Reshaping a minibinder against a fungal DUF1857 protein

A glutamate on a helix rich in acidic side chains sat in the middle of this site, with several binder residues gathered around it. The target was a DUF1857 domain-containing protein from Mycosphaerellaceae, and the binder was an 89-residue miniprotein. All structures and binding effects described here were computed, and none was measured.

Target sequence: MVVIYASATAPLNPPDTPAEKALTRSECWTALETICRDPVPHVNQISACRIVDEKRDRDGNLVALTRMIKGEGSTGEIEEKALLKRPVMIEFEFPKNGSFITSILASGKEKELYLTQMYEWHCPEVKEGSQEHWDRQGEYFQLAGDIVGHMVEQVRKIKEEGG

Starting binder: RRVEEFSEAELRELVAELARRNGATDPAAVTIERRKPAPDPPGGAKLKSYRVTDADGRTYTLAGATVFYRDARGEERSITLDELERLAR

Computed backbone of the complex, before any changes:
Amino acid sequence: MVVIYASATAPLNPPDTPAEKALTRSECWTALETICRDPVPHVNQISACRIVDEKRDRDGNLVALTRMIKGEGSTGEIEEKALLKRPVMIEFEFPKNGSFITSILASGKEKELYLTQMYEWHCPEVKEGSQEHWDRQGEYFQLAGDIVGHMVEQVRKIKEEGG
Amino acid sequence: RRVEEFSEAELRELVAELARRNGATDPAAVTIERRKPAPDPPGGAKLKSYRVTDADGRTYTLAGATVFYRDARGEERSITLDELERLAR
């Protein structure tokens, strides 16, 4: 069984961001939570989603959810479990094959905000050292970058729309 | 630029140049094929990618803005399509 790791990082406040438009950690977390609950308008790679379970703490903060998602071009739903570790990261697990994603809201030394996505894709149909294995490594690196770049844009859009 | 912004003929010529630099015995004899999207994870279908094979059987995977390959010593390398265009001049 092949496991493919990929990651990508993008700034939430690019260097040319005006101070009055700078996103805060709280605003970014709220937006990431919104995307987690409703990914279809914000994640190009997800074409359908339905929430099947939620858990909240005593203060009403979302701490876990289970969703059924479809990928673009897919005919089947896949279960995904999210663990929300406010205000730092959301961990996603795919129980069917053990694949794992971490969305990290990271700070730089100067309190810059970054979104980092780490992917651990379990590909049981792929043989180690095969041509398919090699091709997917390159593809998944690029996919990670595309997803993170778009999500940063969507975080800003959600904040600007009051979401 | 990204792979979506090139014709297949343009991509073939760029990778032929890369194959020449990678020691291919017949650099112009490259074949290109569009890759099928991965079924999992969600959204693999959104990524347009190609596999190019040179006359020596070495492969080059084009995805996004980048070409991934193994050099003549077997080391994993990558180069952007923009950088490759500059080298091809």
């Amino acid at each position: 069984m092949v496991v493919i790791y990929a990651s990508a990082t993008a700034p939430l406040n690019p260097p040319d961001t005006p101070a009055e438009k700078a996103l805060t950690r709280s605003e970014c977390w709220t937006a990431l939570e919104t995307i987690c609950r409703d990914p279809v308008p914000h994640v190009n790679q997800i074409s359908a989603c339905r929430i099947v379970d939620e858990k909240r703490d005593r203060d009403g903060n979302l701490v876990a959810l289970t969703r059924m998602i479809k990928g673009e071009g897919s005919t089947g739903e896949i279960e995904e479990k999210a663990l929300l570790k406010r205000p730092v990261m959301i961990e996603f697990e795919f129980p069917k094959n053990g694949s794992f994603i971490t969305s990290i809201l990271a700070s730089g030394k100067e309190k810059e905000l970054y979104l980092t996505q780490m992917y651990e894709w379990h590909c049981p149909e792929v043989k180690e050292g095969s041509q398919e294995h090699w091709d997917r490594q390159g593809e998944y690196f690029q996919l990670a970058g595309d997803i993170v770049g778009h999500m940063v844009e969507q975080v800003r859009k959600i904040k600007e729309e009051g979401g | 630029r990204r792979v979506e912004e090139f014709s297949e003929a343009e991509l073939r010529e760029l990778v032929a140049e890369l194959a020449r630099r990678n020691g291919a015995t017949d650099p112009a004899a490259v074949t290109i094929e569009r890759r099928k999207p991965a079924p999992d994870p969600p959204g693999g279908a959104k990524l347009k990618s190609y596999r190019v094979t040179d006359a020596d059987g070495r492969t080059y995977t084009l995805a996004g803005a980048t070409v991934f390959y193994r050099d003549a010593r077997g080391e994993e390398r990558s180069i952007t399509l923009d950088e490759l265009e500059r080298l091809a001049r």

That glutamate was the target's Glu139. In the starting model, the binder laid its strands across the helix and reached toward Glu132, Asp135 and Glu139 with Arg35. A binder loop carrying Pro41 and Pro42 rested against the target's Phe94, Trp121 and Tyr140. Each variant was made from the current lead, initially this starting design, and compared with it.

Scoring Ala63Ser suggested much poorer binding. Ala63, on the binder's third strand, had rested against the target's Glu139 and Gln142, and with serine the model could not place the binder reliably. The added hydroxyl may have been hard to accommodate in a close fit. The swap was dropped.

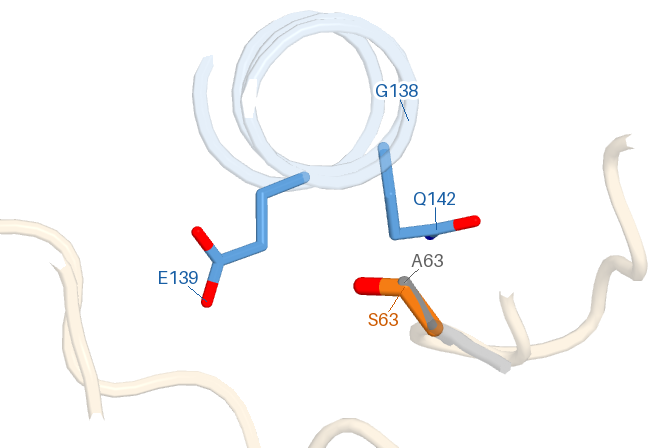
Ala63Ser near the target's Gly138, Glu139 and Gln142, with the old side chain gray, the new one orange and target residues blue. In every panel, a dashed line is a polar contact in that particular model; some don't hold up in repeat predictions, and the text doesn't count them.

Glu76Phe was predicted to be strongly favorable for binding. Glu76, on the fifth strand, had leaned on the target's Trp134, yet the phenylalanine found no consistent partner. Elsewhere, the binder's Thr61 gained contact with Glu139, and its Phe68 with Phe141. Shedding a negative charge near an acidic helix may have helped, but the contacts at position 76 did not explain the gain. This variant became the current lead.

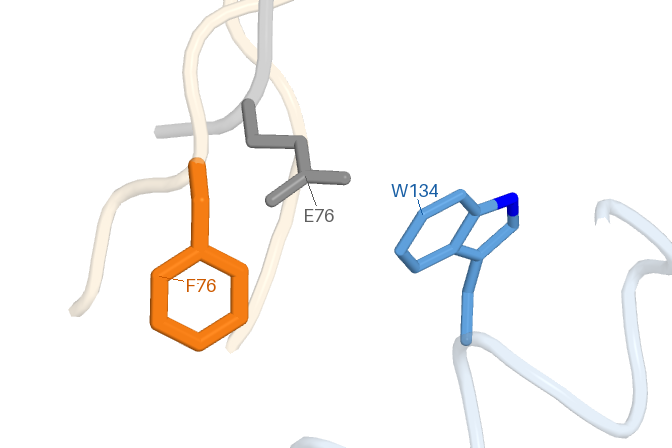
Glu76Phe beside the target's Trp134.

With Gly64Ala, the complex was expected to be far less stable. Gly64 sat in a loop and only grazed the target's Gln142, and the alanine variant had no dependable docked position. Glycine allows backbone angles that other residues resist, so the loop's shape may have mattered more than its contacts. Glycine stayed.

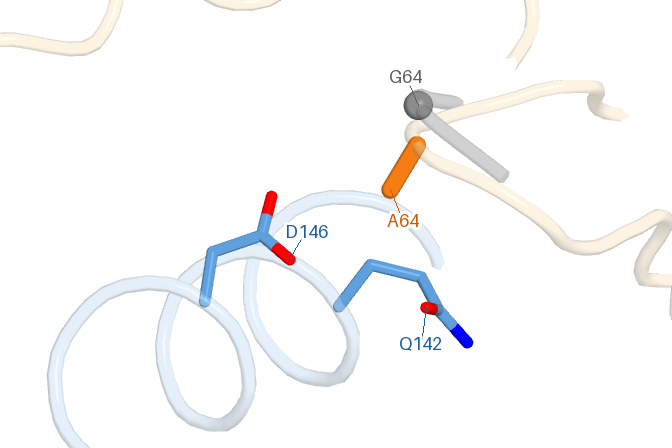
Gly64Ala near the target's Gln142 and Asp146.

The calculation for Arg35Ser pointed to much weaker binding. From its loop, Arg35 had formed salt bridges with the target's Glu132, Asp135 and Glu139, despite the like charge of the target's Arg136 nearby. Serine is too short to span that patch and has no charge to offer it, which probably explains why no convincing complex emerged. The lead kept its arginine.

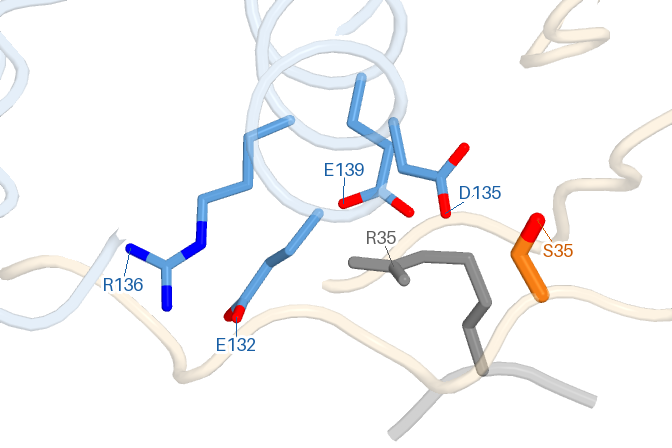
Arg35Ser facing the target's Glu132, Asp135, Arg136 and Glu139.

Arg35Lys together with Thr59Leu was computed to be very unfavorable. Lysine kept the salt bridges to Glu132 and Glu139 but lost the one to Asp135. On the third strand, leucine gave up threonine's hydrogen bond to the target's Gln131 and packed against Gln131 and Trp134. A lysine amine may bridge carboxylates less well than arginine's broad guanidinium, though either swap could have caused the loss. Neither was kept.

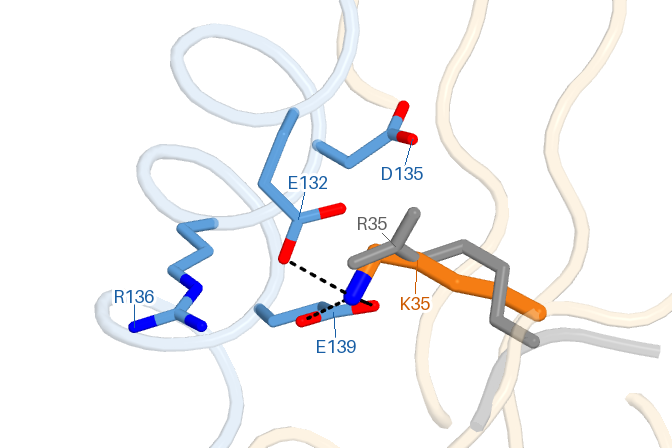
Arg35Lys with the target's Glu132, Asp135, Arg136 and Glu139.

Once the binder acquired Ser49Ala, the modelled complex was much less stable. Ser49, on the second strand, had hydrogen-bonded to Glu139. Alanine still touched that glutamate but could not donate the bond, and the binder's Arg35 and Thr61 also lost their packing against it. The hydroxyl seemed to help hold Glu139 among its partners, and serine was retained.

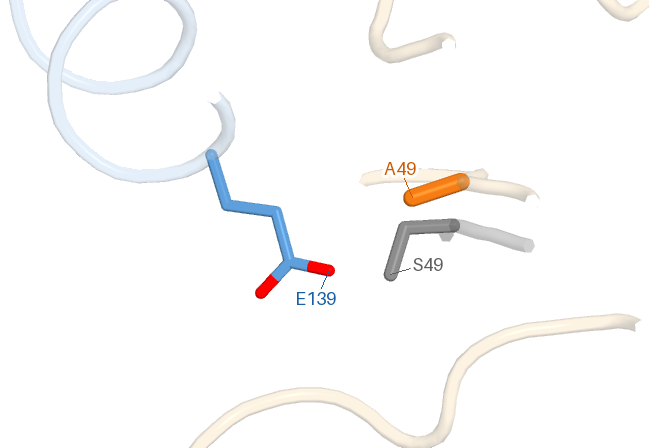
Ser49Ala next to the target's Glu139.

Scoring Arg35Thr suggested far poorer binding. The arginine's salt bridges gave way to a complex the model could not settle on. Like serine, threonine presumably lacked the reach and charge for the acidic patch, and it was discarded.

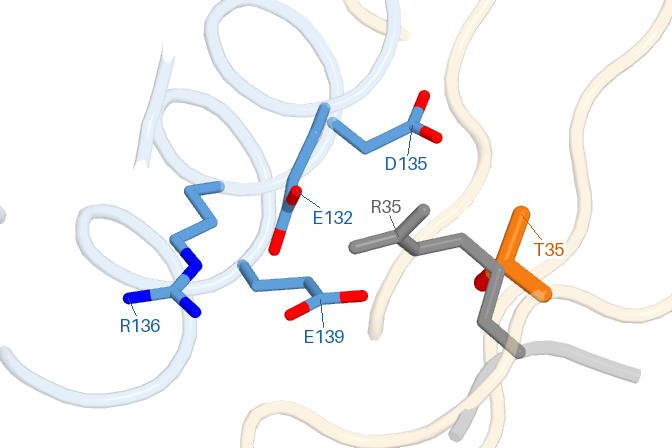
Arg35Thr opposite the target's Glu132, Asp135, Arg136 and Glu139.

Arg2Gln was strongly unfavorable for predicted binding. Arg2, near the binder's N terminus, had paired with the target's Asp146, whereas neutral glutamine made no lasting contact. The binder's Thr66 also lost its hydrogen bond to Gln142, and a new backbone hydrogen bond between its Asp40 and Tyr140 evidently did not compensate. The salt bridge may have pinned down this end of the interface, and Arg2 remained.

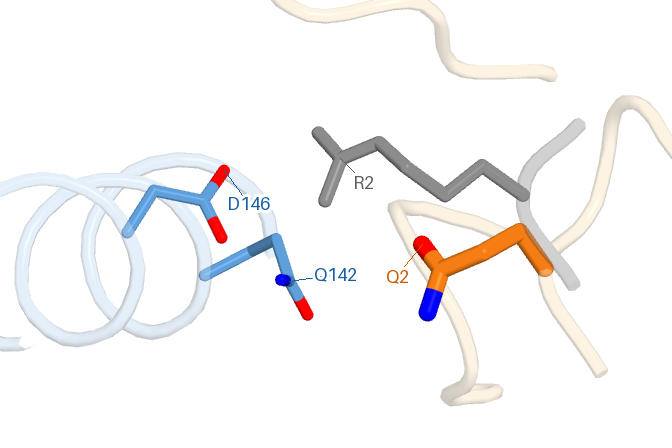
Arg2Gln near the target's Gln142 and Asp146.

With Ala38Leu in place, the complex was predicted to be more stable. Alanine in this loop had touched only the target's Tyr140, while leucine also reached Arg136 and Glu139. Further along, the binder's Asp40 picked up Trp121 and Tyr140, and its Pro41 met Leu143. Charged side chains have hydrocarbon stems, and leucine probably gained by covering these along with the tyrosine ring. This variant took over as the current lead.

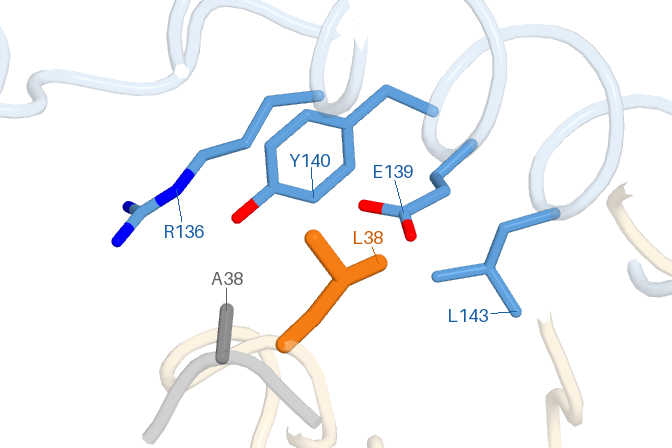
Ala38Leu among the target's Arg136, Glu139, Tyr140 and Leu143.

Modelling Arg35Phe with Thr59Val indicated much poorer binding. Arg35 had held the acidic patch and Thr59 had lain against Gln131, but the variant could not be docked with any certainty. An uncharged ring seemed a poor partner for carboxylates, although the valine's share could not be separated out. Both swaps were set aside.

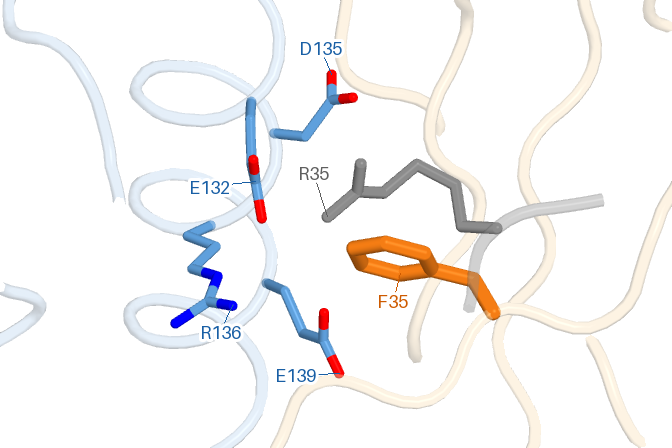
Arg35Phe facing the target's Glu132, Asp135, Arg136 and Glu139.

Gly43Phe combined with Ala65Glu was computed to be favorable. Gly43 had only brushed the target, whereas phenylalanine nestled against its Gln45, Ile69, Lys70, Gly71, Ile78 and Phe94. The binder's loop rearranged, with Asp40 trading Trp121 and Tyr140 for a hydrogen bond to Ser74. Glu65, like the alanine before it, hardly reached Gln142. Filling a partly hydrophobic pocket was the likelier source of the gain, but neither swap was tested alone. Both passed into the current lead.

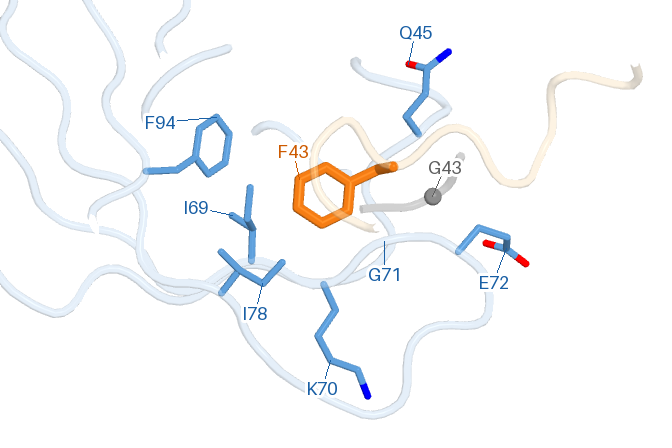
Gly43Phe with the target's Gln45, Ile69, Lys70, Gly71, Glu72, Ile78 and Phe94.

Given Lys46Gly, the complex was expected to be about as stable as before. This loop lysine had hydrogen-bonded to the backbone of the target's Asn44 and rested on Glu72, and glycine kept neither contact. Those interactions apparently contributed little, and the lead was left unchanged.

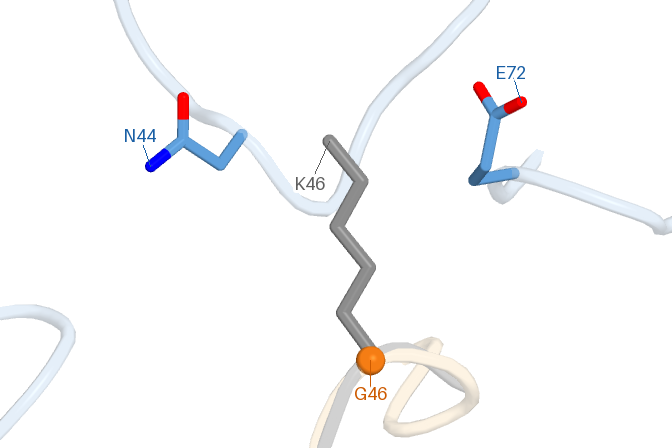
Lys46Gly near the target's Asn44 and Glu72.

Scoring Arg35Tyr suggested much weaker binding. The salt bridges were lost and no reliable arrangement replaced them. Tyrosine offers length and a hydrogen-bond donor, so its failure suggested that these were not enough without positive charge. It was not adopted.

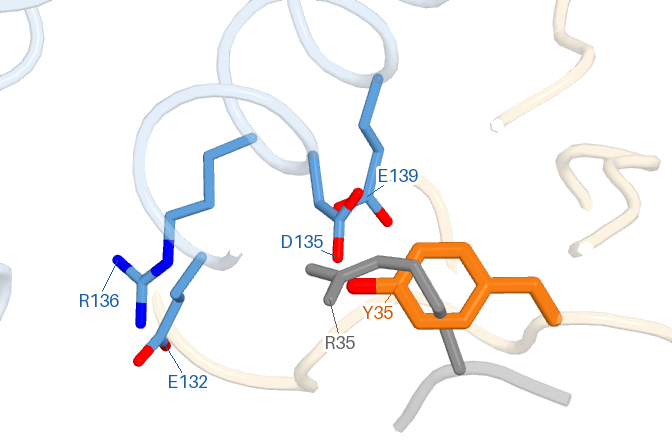
Arg35Tyr opposite the target's Glu132, Asp135, Arg136 and Glu139.

Leu38Ala was predicted to be unfavorable. Where leucine had covered Arg136, Glu139 and Tyr140, alanine merely skimmed Glu132 and Arg136. The binder's Phe43 gained contacts with Ile101 and Ile147, but its Pro39, Asp40 and Pro41 lost theirs with Arg136, Ser74 and Phe94, respectively. This reversal supported the idea that leucine's bulk helped seat the loop, and leucine stayed.

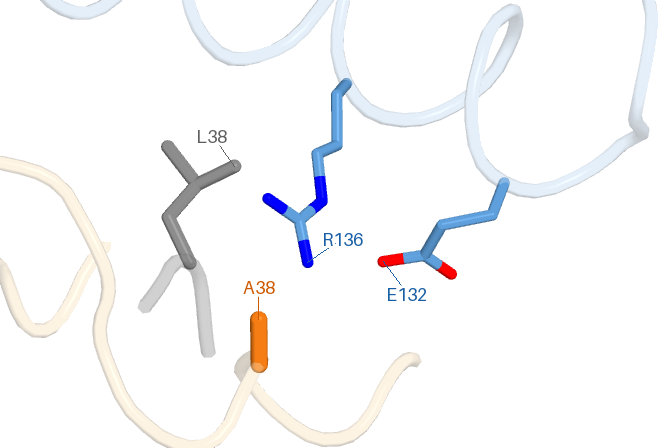
Leu38Ala near the target's Glu132 and Arg136, with the old binder laid onto the new pose.

With both Arg35Tyr and Leu38Ile, the modelled complex was far less stable. Arginine's salt bridges and leucine's packing gave way to an uncertain placement of the binder. Tyrosine alone had already done comparable damage, so little could be learned about isoleucine. The pair was rejected.

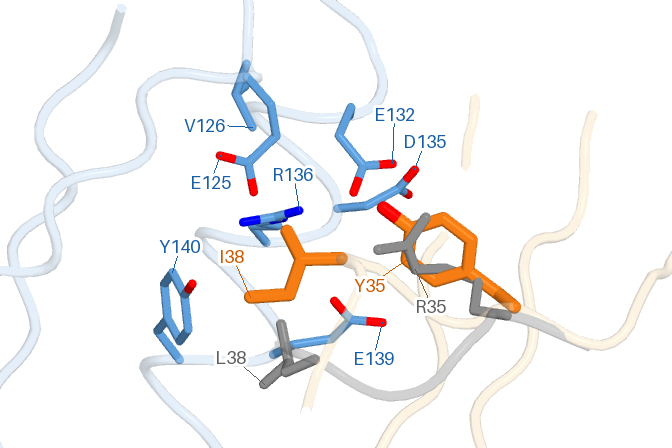
Arg35Tyr and Leu38Ile near the target's Glu132, Asp135, Arg136, Glu139 and Tyr140, with the variant laid onto the earlier design's pose.

The best design overall carried Ala38Leu, Gly43Phe, Ala65Glu and Glu76Phe. It was predicted to bind far better than the starting design, with a confidently modelled interface in which Phe76 now lay against the target's Gln137 and Phe141.

Final binder: RRVEEFSEAELRELVAELARRNGATDPAAVTIERRKPLPDPPFGAKLKSYRVTDADGRTYTLAGETVFYRDARGEFRSITLDELERLAR

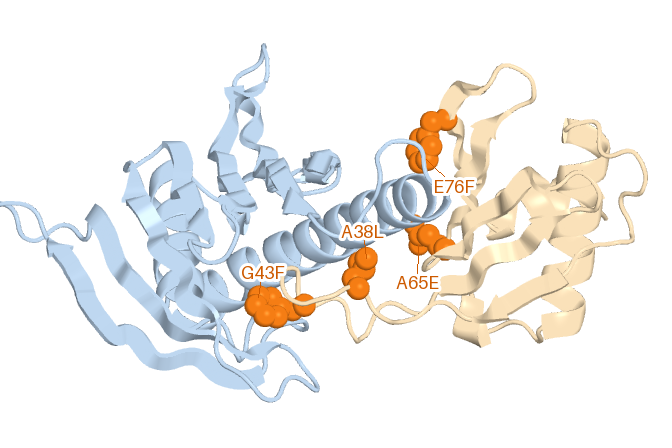
The final complex, with the target pale blue, the binder pale orange and side chains that differ from the start as orange spheres.

The predictions favored a binder that met the target's acidic helix with well-placed charges and donors: arginine at position 35 for Glu132, Asp135 and Glu139, arginine at 2 for Asp146, and a serine hydroxyl at 49 for Glu139. Around these they favored hydrophobic bulk, with leucine at 38 over Tyr140, phenylalanine rather than glutamate at 76, and probably phenylalanine at 43 in the pocket by Ile69, Ile78 and Phe94. Lys46 appeared dispensable. They argued against neutralizing either arginine, removing the hydroxyl at 49, shrinking Leu38, or enlarging Ala63 or Gly64, where even the small additions tried were poorly tolerated.